Side-chain swaps in a nanobody against SixA

The target is the phosphohistidine phosphatase SixA from Nocardioides: MATVDGVSREILLVRHAKAEGYANTDHERALTERGVAEAAEAGRWLAQRGSVPELALVSDAIRARQTWAALAEAAGWALTPTFDNTLYEADSETALDVVRGLDDDVSAVVLVGHNPTMAYLAQVLDAGGSPQLATTGFPTAAVAVFEYDGPWADLGEGAARLVDVHTPPG

The starting nanobody, numbered sequentially rather than by an antibody scheme, is: QVQLVESGGGLVQSGDSLRLSCTASGRTFSLYIMGWYRQAPGKRRELVADITDGGSTKYADSVKGRFTISRDNTKDTVYLQMNSLKPEDTAVYYCNAFDKASEDVYWGKGTQVTVSS

Co-folded model of the target and the binder:
């Protein structure tokens, strides 16, 4: 498929940070203090990179909302996210379809979601040759940064290039 | 970190058998759900089989009755016995590990299986 406008696009995949093990419902599990700190560290890392998304799609689960809040504050982003319960329940195919449905006017997107979906989506986008994805486990607060040079509707397997990965220290 | 190393791939004829192995390093293997995925050229990566830490197995419809997944926790190894191979089984086969406690996901580099008619 032809590249739309020759624009290089950025995709940031974020797994929510560390959450408490229990709440009244899974949807309501909140970040731990460590989780908040690790989300903020990921945000500082994104700021140092100069990453600035135009659109943020965030799972509606409390732990994802809280990850977004800490990450965006530390990154210096003024962007208002879309909270979407579809991302709470999505498998990797559904998450890929969400990104494929983006308006081609969007050149940079961040997704904040859950494993295994975020880990599998990262693997789908990258042809599987990136050891920093395969061996680190895509832990809580991990961020994978991809570049993509086509229309969103054509995004698929192995179509994006992994340019960087952040994981919290062990 | 966890490294998954596959072996046993190769070129075989239709009707032949192959046994793939995947050995895990780093963390305790016995707690993982282990799986095999495959990816043929131009196609999506698909689950072939998985096996839970308790030994329960699940198979893709296309391989039921022909493939058997098993694990040996003393060797940190998962196996895929592939019998009655067909040309449509040609793919790169990837080992996958899922840590139930952390929900971390690990992948191997893959091993090529080519089945000629």
């Amino acid at each position: 498929m032809a590249t739309v406008d020759g624009v290089s696009r950025e995709i940031l995949l974020v797994r929510h940070a560390k959450a408490e093990g229990y709440a009244n419902t899974d949807h309501e599990r909140a970040l731990t203090e460590r989780g908040v700190a690790e989300a903020a560290e990921a945000g500082r890392w994104l700021a140092q990179r100069g990453s600035v998304p135009e659109l943020a799609l965030v799972s509606d689960a409390i732990r994802a909302r809280q990850t977004w809040a800490a990450l965006a504050e530390a990154a210096g982003w003024a962007l208002t996210p879309t909270f979407d319960n579809t991302l709470y329940e999505a498998d990797s195919e559904t998450a890929l379809d969400v990104v494929r449905g983006l308006d081609d006017d969007v050149s940079a997107v961040v997704l904040v979601g859950h494993n295994p979906t975020m880990a599998y989506l990262a693997q789908v986008l990258d042809a599987g040759g990136s050891p920093q994805l395969a061996t680190t486990g895509f832990p809580t607060a991990a961020v994978a940064v991809f570049e993509y040079d086509g229309p969103w509707a054509d995004l698929g397997e192995g179509a994006a290039r992994l340019v960087d990965v952040h994981t919290p220290p062990g | 970190q966890v490294q998954l190393v596959e072996s046993g791939g190769g070129l075989v004829q239709s009707g032949d058998s192959l046994r793939l192995s995947c050995t895990a390093s780093g963390r305790t293997f016995s707690l993982y759900i282990m799986g095999w995925y495959r990816q043929a050229p131009g196609k999506r990566r698909e689950l072939v089989a998985d096996i839970t830490d308790g030994g329960s197995t699940k198979y893709a419809d296309s391989v039921k009755g022909r493939f058997t997944i098993s694990r040996d926790n003393t060797k940190d190894t998962v196996y895929l016995q592939m019998n009655s191979l067909k040309p449509e089984d040609t793919a790169v086969y990837y080992c996958n590990a899922f840590d139930k406690a952390s929900e971390d996901v690990y992948w191997g580099k893959g091993t090529q299986v080519t089945v000629s008619s």

Every structure and every effect on binding described here comes from computation, not from experiment.

How does predicted affinity change with Tyr106Asn? It falls sharply from the starting design, which is the first baseline. Tyr106, in the binder's CDR3 loop, lies against the target's Thr135, Thr136 and Gly137. Asparagine is smaller and more polar, and probably cannot cover that stretch as an aromatic ring does. The variant has no reliable docked position, and the baseline stays.

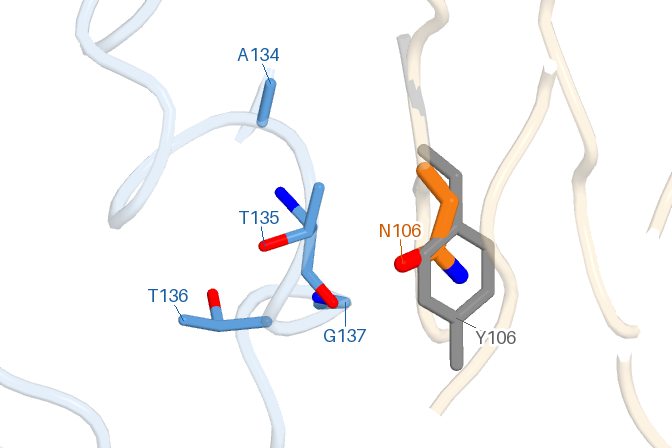
Tyr106Asn beside Thr135, Thr136 and Gly137, with the old side chain in gray, the new one in orange and target residues in blue. Only one of the repeated predictions is pictured each time, with dashes for its possible hydrogen bonds; only those that persist from model to model count as bonds in the text.

Would Thr57Ile + Asp104Glu be expected to help or hurt the interaction? It hurts badly, and neither swap is kept. Thr57, in CDR2, has no lasting contact with the target, whereas Asp104, in CDR3, forms a salt bridge with the target's Arg15 and rests on its Gly137 and Pro139. The variant cannot be placed with confidence. The swap at the interface is the likelier cause, but this pair alone cannot show that.

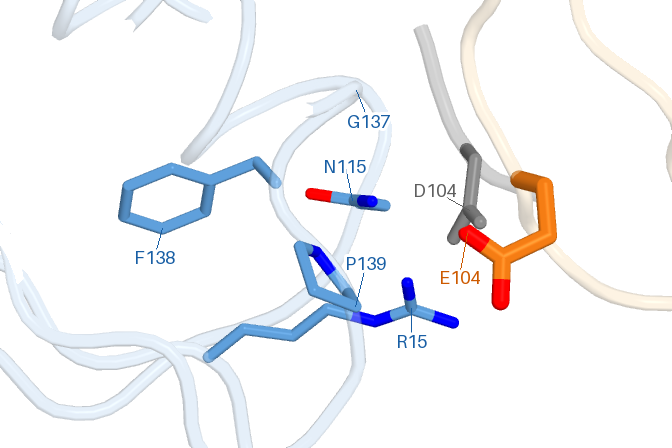
Asp104Glu with the target's Arg15, Gly137 and Pro139.

What is the predicted binding consequence of Ser30Gly + Val105Leu? A steep decline. Ser30, in CDR1, makes no steady contact. Val105, in CDR3, nestles against the target's Pro116, Ala119 and Tyr120, and its backbone hydrogen-bonds to that of Gly137. Leucine is also hydrophobic but reaches farther, so it may overfill the site, although glycine could also loosen CDR1. No dependable complex emerges, and both swaps are dropped.

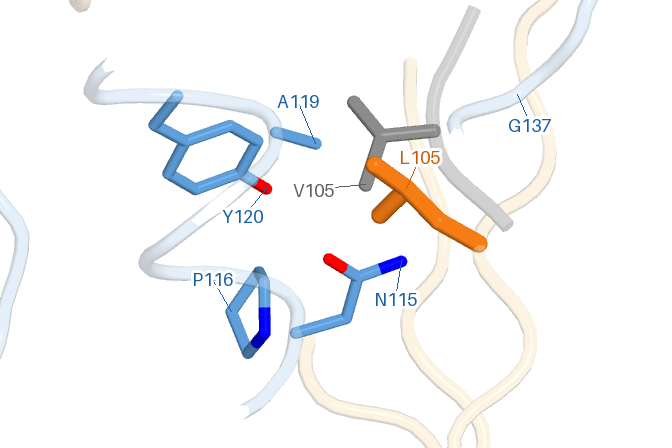
Val105Leu among the target's Pro116, Ala119 and Tyr120.

Evaluate Asp104Phe + Val105Asp: is the modelled binder better, worse or equivalent? It is much worse, so the baseline is unchanged. Phenylalanine removes the charge that pairs with the target's Arg15, while aspartate brings a charge to the largely nonpolar patch that Val105 covers. Either could explain why the variant finds no convincing fit.

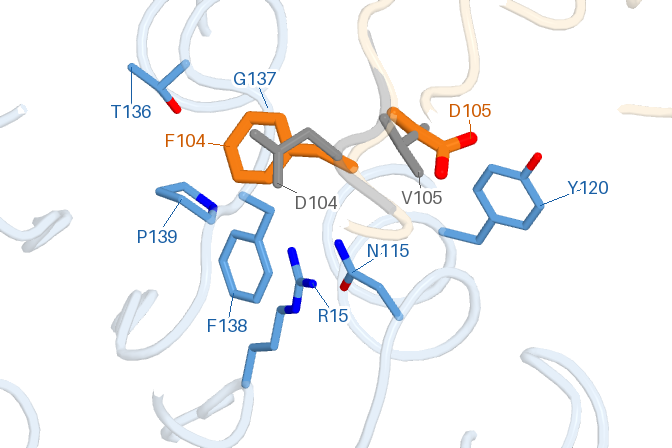
Asp104Phe + Val105Asp laid onto the baseline's pose, near the target's Arg15, Tyr120 and Gly137.

Is Asp104Glu on its own bad news for predicted binding? Yes, very bad news, and it is set aside. The docking becomes uncertain even without Thr57Ile. Glutamate keeps the negative charge but adds a methylene group. In this baseline, where the aspartate both pairs with the target's Arg15 and fits against Gly137 and Pro139, the extra length may be hard to accommodate.

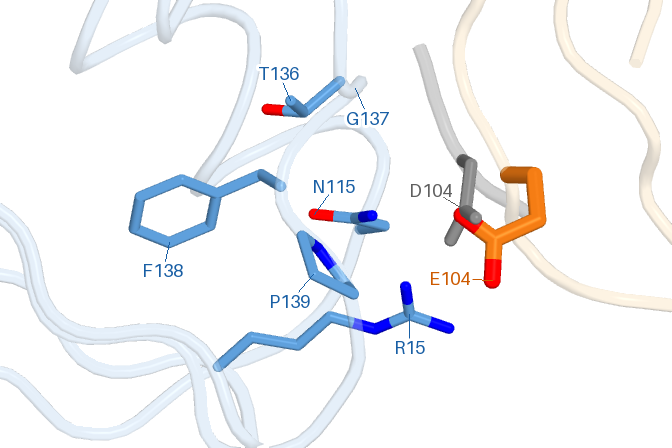
Asp104Glu near the target's Arg15, Asn115, Gly137 and Pro139.

What happens to predicted affinity with Asn96Met + Asp104Gln? It drops a long way, and the pair is discarded. Asn96, at the base of CDR3, only grazes the target's Tyr120, and methionine puts a longer, nonpolar side chain there. Glutamine at 104 can hydrogen-bond but cannot form a salt bridge with Arg15. The lost charge is a plausible cause, but the placement is too uncertain to check and the swaps come together.

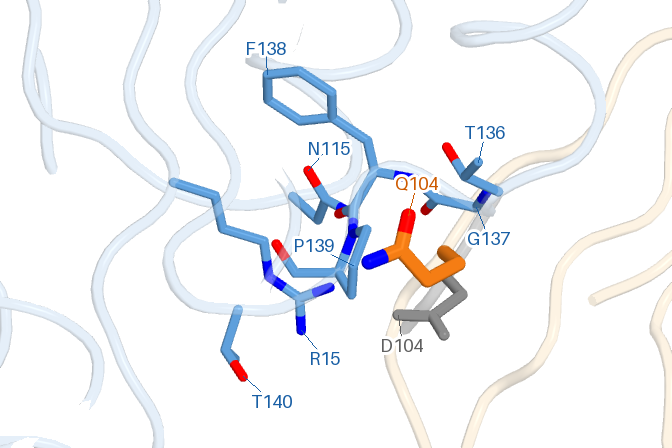
Asp104Gln laid onto the baseline's pose, beside the target's Arg15, Gly137 and Pro139.

Does Ser102Glu help or hurt the modelled interaction? Neither, really. Ser102, in CDR3, hydrogen-bonds to the target's Arg15 through its backbone. Glutamate preserves that bond and adds a salt bridge to the target's Lys18. Exposed charge pairs often yield little because water solvates both partners well, which may be the case here. The swap is not carried forward.

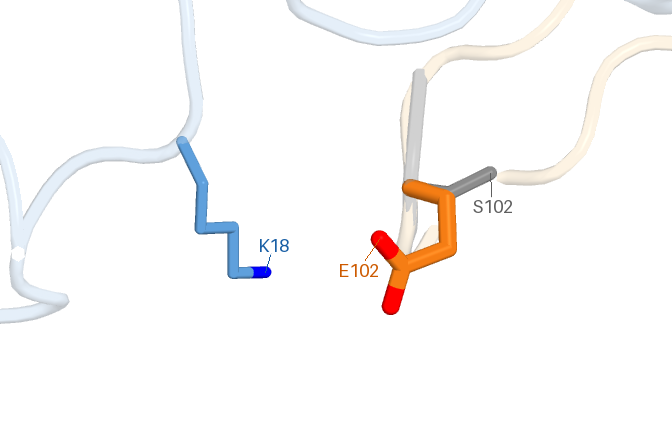
Ser102Glu with the target's Lys18.

Briefly, what is the expected effect of Asp104Thr + Val105Glu on binding? A large decline, leaving the baseline as it is. Threonine offers the target's Arg15 no negative charge, and glutamate places a carboxylate where valine meets Pro116, Ala119 and Tyr120. No trustworthy complex is obtained. Moving the acid one position along keeps the loop's net charge, which suggests that net charge alone is not enough.

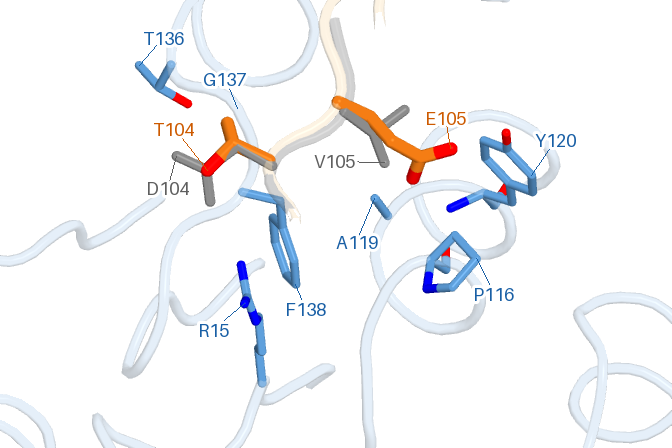
Asp104Thr + Val105Glu laid onto the baseline's pose, with the target's Arg15, Pro116, Ala119 and Tyr120.

Is Phe29Ser + Phe98Tyr predicted to give a better, worse or equivalent binder? A better one, and it becomes the baseline. Position 29, in CDR1, has no steady target contact before or after. In CDR3, Phe98 only brushes the target's Pro116, whereas Tyr98 sits against both Asn115 and Pro116.

The whole binder also shifts. Its Asn96 now rests on and hydrogen-bonds to the target's Tyr120, and its Glu103 gains a backbone hydrogen bond to Arg15. In exchange, the binder's Val2 and Tyr37 lose their hydrogen bonds to Thr135 and Tyr120, respectively, and its Arg44 no longer presses against Glu93. Tyrosine's fuller contact is an appealing explanation for the gain, but Phe29Ser may contribute by reshaping CDR1.

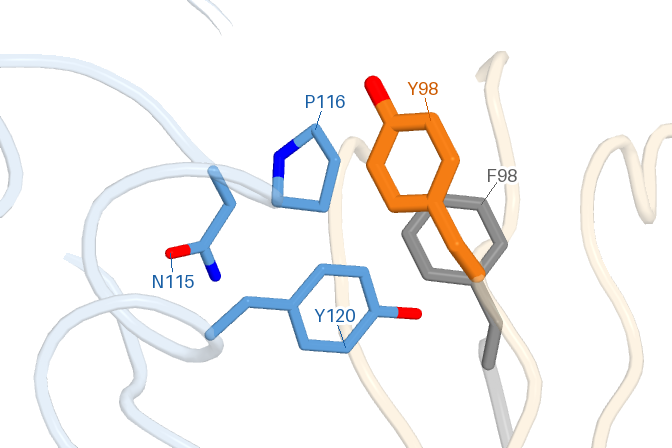
Phe98Tyr with the target's Asn115, Pro116 and Tyr120.

Does Ser102Asp + Val105Asn spell trouble for predicted binding? Yes, serious trouble, and both swaps are dropped. The model no longer settles on a clear placement. The binder's Ser102 bonds to the target's Arg15 through its backbone, and glutamate was tolerated there in the earlier baseline. Suspicion therefore leans toward Asn105, which sets a polar amide against Pro116, Ala119 and Tyr120, though neither swap is tested alone.

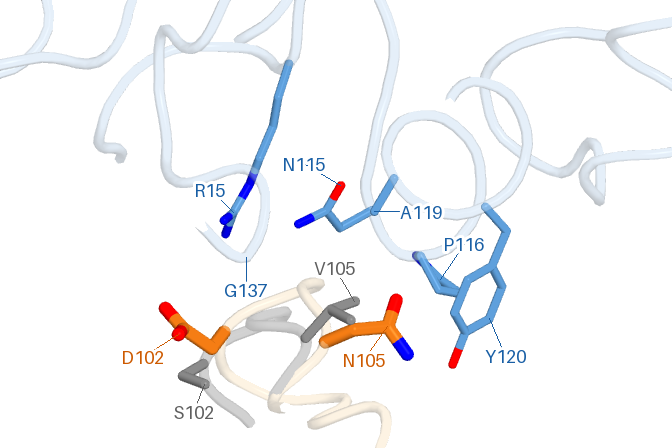
Ser102Asp + Val105Asn laid onto the baseline's pose, near the target's Arg15, Pro116, Ala119 and Tyr120.

Which way does predicted affinity move with Asn96Tyr + Glu103Asp? Far down, so the baseline holds. The binder's Asn96 now fits against the target's Tyr120, where a bulky ring could crowd it and break the hydrogen bond. Glu103, in CDR3, bonds through its backbone to Arg15 and Asn115 and forms a salt bridge with Arg29, despite the like charge of the target's Asp26 nearby. A shorter aspartate might not reach Arg29. With no reliable docking, both ideas remain guesses.

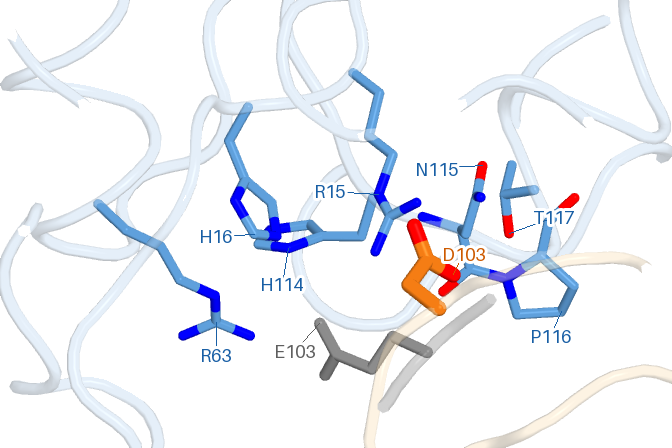
Glu103Asp laid onto the baseline's pose, near the target's Arg15, His16, Arg63 and Asn115.

Should Thr28Ile + Asp104Glu help or hurt, by the prediction? It helps, and the pair joins the baseline. Neither residue at position 28, in CDR1, holds a contact with the target. Glu104 keeps the salt bridge to the target's Arg15, while the binder's Ser102 loses its backbone bond to that arginine, so the contacts do not explain the gain.

Asp104Glu alone was very costly in the starting design. Since the shift in pose, however, Asp104 no longer rests on Gly137 and Pro139, which may leave room for a longer side chain. Thr28Ile could also be responsible, so neither swap can take the credit.

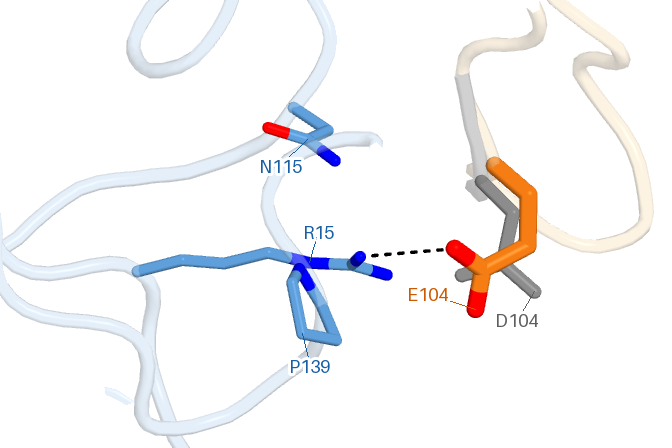
Asp104Glu with the target's Arg15, Asn115 and Pro139.

In short, what does Tyr98Phe + Val105Ile do to computed binding? It causes a large decline and is not kept. Phe98 still lies on the target's Asn115 and Pro116, but lacks the hydroxyl with which Tyr98, in the current baseline, hydrogen-bonds to the Asn115 backbone. Ile105 touches the same Pro116, Ala119 and Tyr120 as valine. Elsewhere, the binder's Glu103 loses its backbone bond to Asn115, and its Arg44 leaves Ala127. The missing hydroxyl, the extra bulk at 105 or both may unseat the loop.

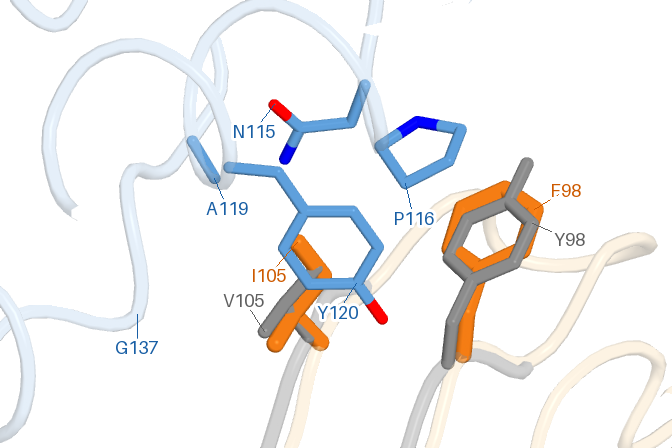
Tyr98Phe + Val105Ile with the target's Asn115, Pro116, Ala119 and Tyr120.

Judge Glu103Lys: a better, worse or equivalent binder in the model? A far worse one, and the baseline remains. Lysine keeps the backbone bond to the target's Asn115 but loses both the backbone bond to Arg15 and the salt bridge with Arg29. It also ends the like-charge pairing with Asp26, which evidently does not compensate. This single swap suggests that the nearby arginines dominate and favor an acid.

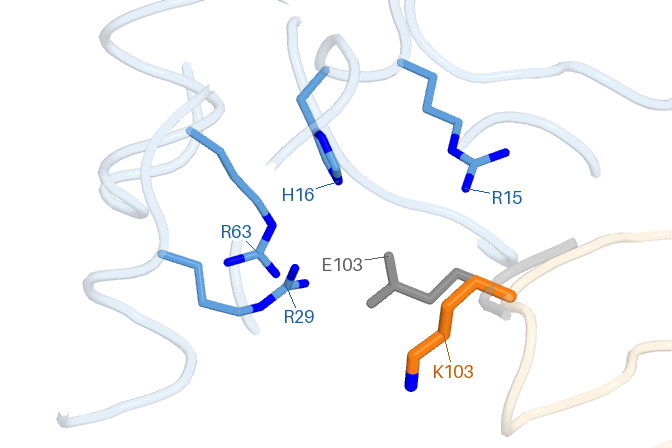
Glu103Lys among the target's Arg15, His16, Arg29 and Arg63.

Is Gly54Asp bad news for predicted binding? No, it is good news, and the swap is kept. Position 54, in CDR2, makes no steady contact with the target as either glycine or aspartate. An effect on loop shape or overall charge is possible, but the contacts offer no explanation.

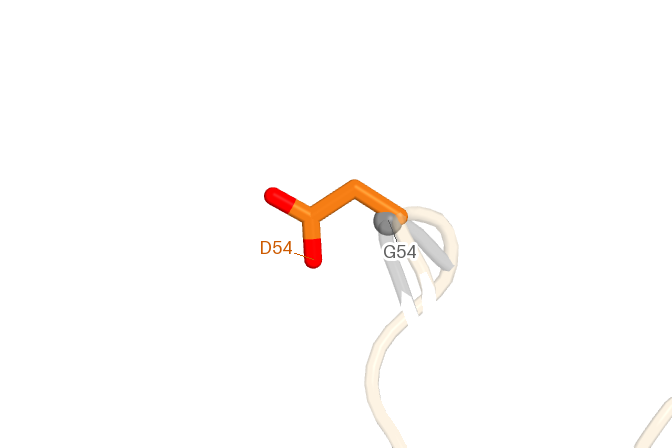
Gly54Asp, with no target residue close enough to be drawn.

The best design overall carries Thr28Ile + Phe29Ser + Gly54Asp + Phe98Tyr + Asp104Glu. It is predicted to bind far better than the start, with a confidently modelled interface.

Its sequence is: QVQLVESGGGLVQSGDSLRLSCTASGRISSLYIMGWYRQAPGKRRELVADITDDGSTKYADSVKGRFTISRDNTKDTVYLQMNSLKPEDTAVYYCNAYDKASEEVYWGKGTQVTVSS

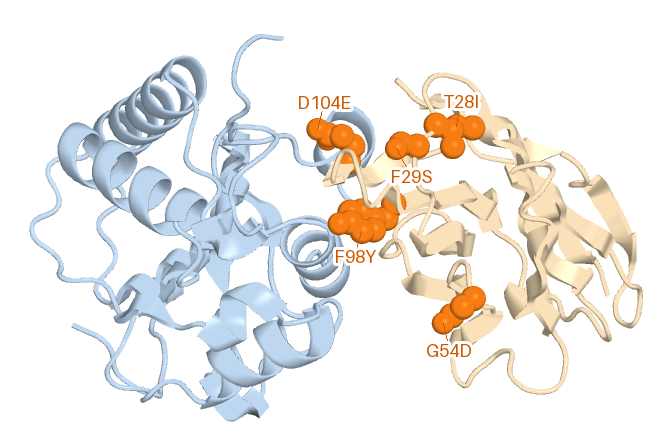
The final complex, with the target in pale blue, the binder in pale orange and the side chains that differ from the start as orange spheres.

The predictions favor a binder whose CDR3 meets this target's arginines with acids and its neighboring nonpolar patch with a close fit. In the final design, the binder's Glu103 pairs with the target's Arg29 and Arg63, and Glu104 with Arg15. The better acid length at 104 appears to depend on the rest of the design. Compact, hydrophobic Val105 covers Pro116, Ala119 and Tyr120. Tyr98 supplies a ring against Asn115 and Pro116 and a hydroxyl for the Asn115 backbone, while small, polar Asn96 hydrogen-bonds to Tyr120.

Around this core, the binder's Trp107 lies on Gln123 and Ala134, Gln39 bonds to the Gly129 backbone, and Arg44 and Lys58 pair with Glu157 and Glu93, respectively. None of these is varied, so their importance is untested.

The predictions argue against a positive charge at 103 and, at least in the starting pose, against replacing the ring at 106 with a small polar group. They also discourage neutral residues at 104 and larger, polar or charged ones at 105, though that evidence comes only from paired swaps.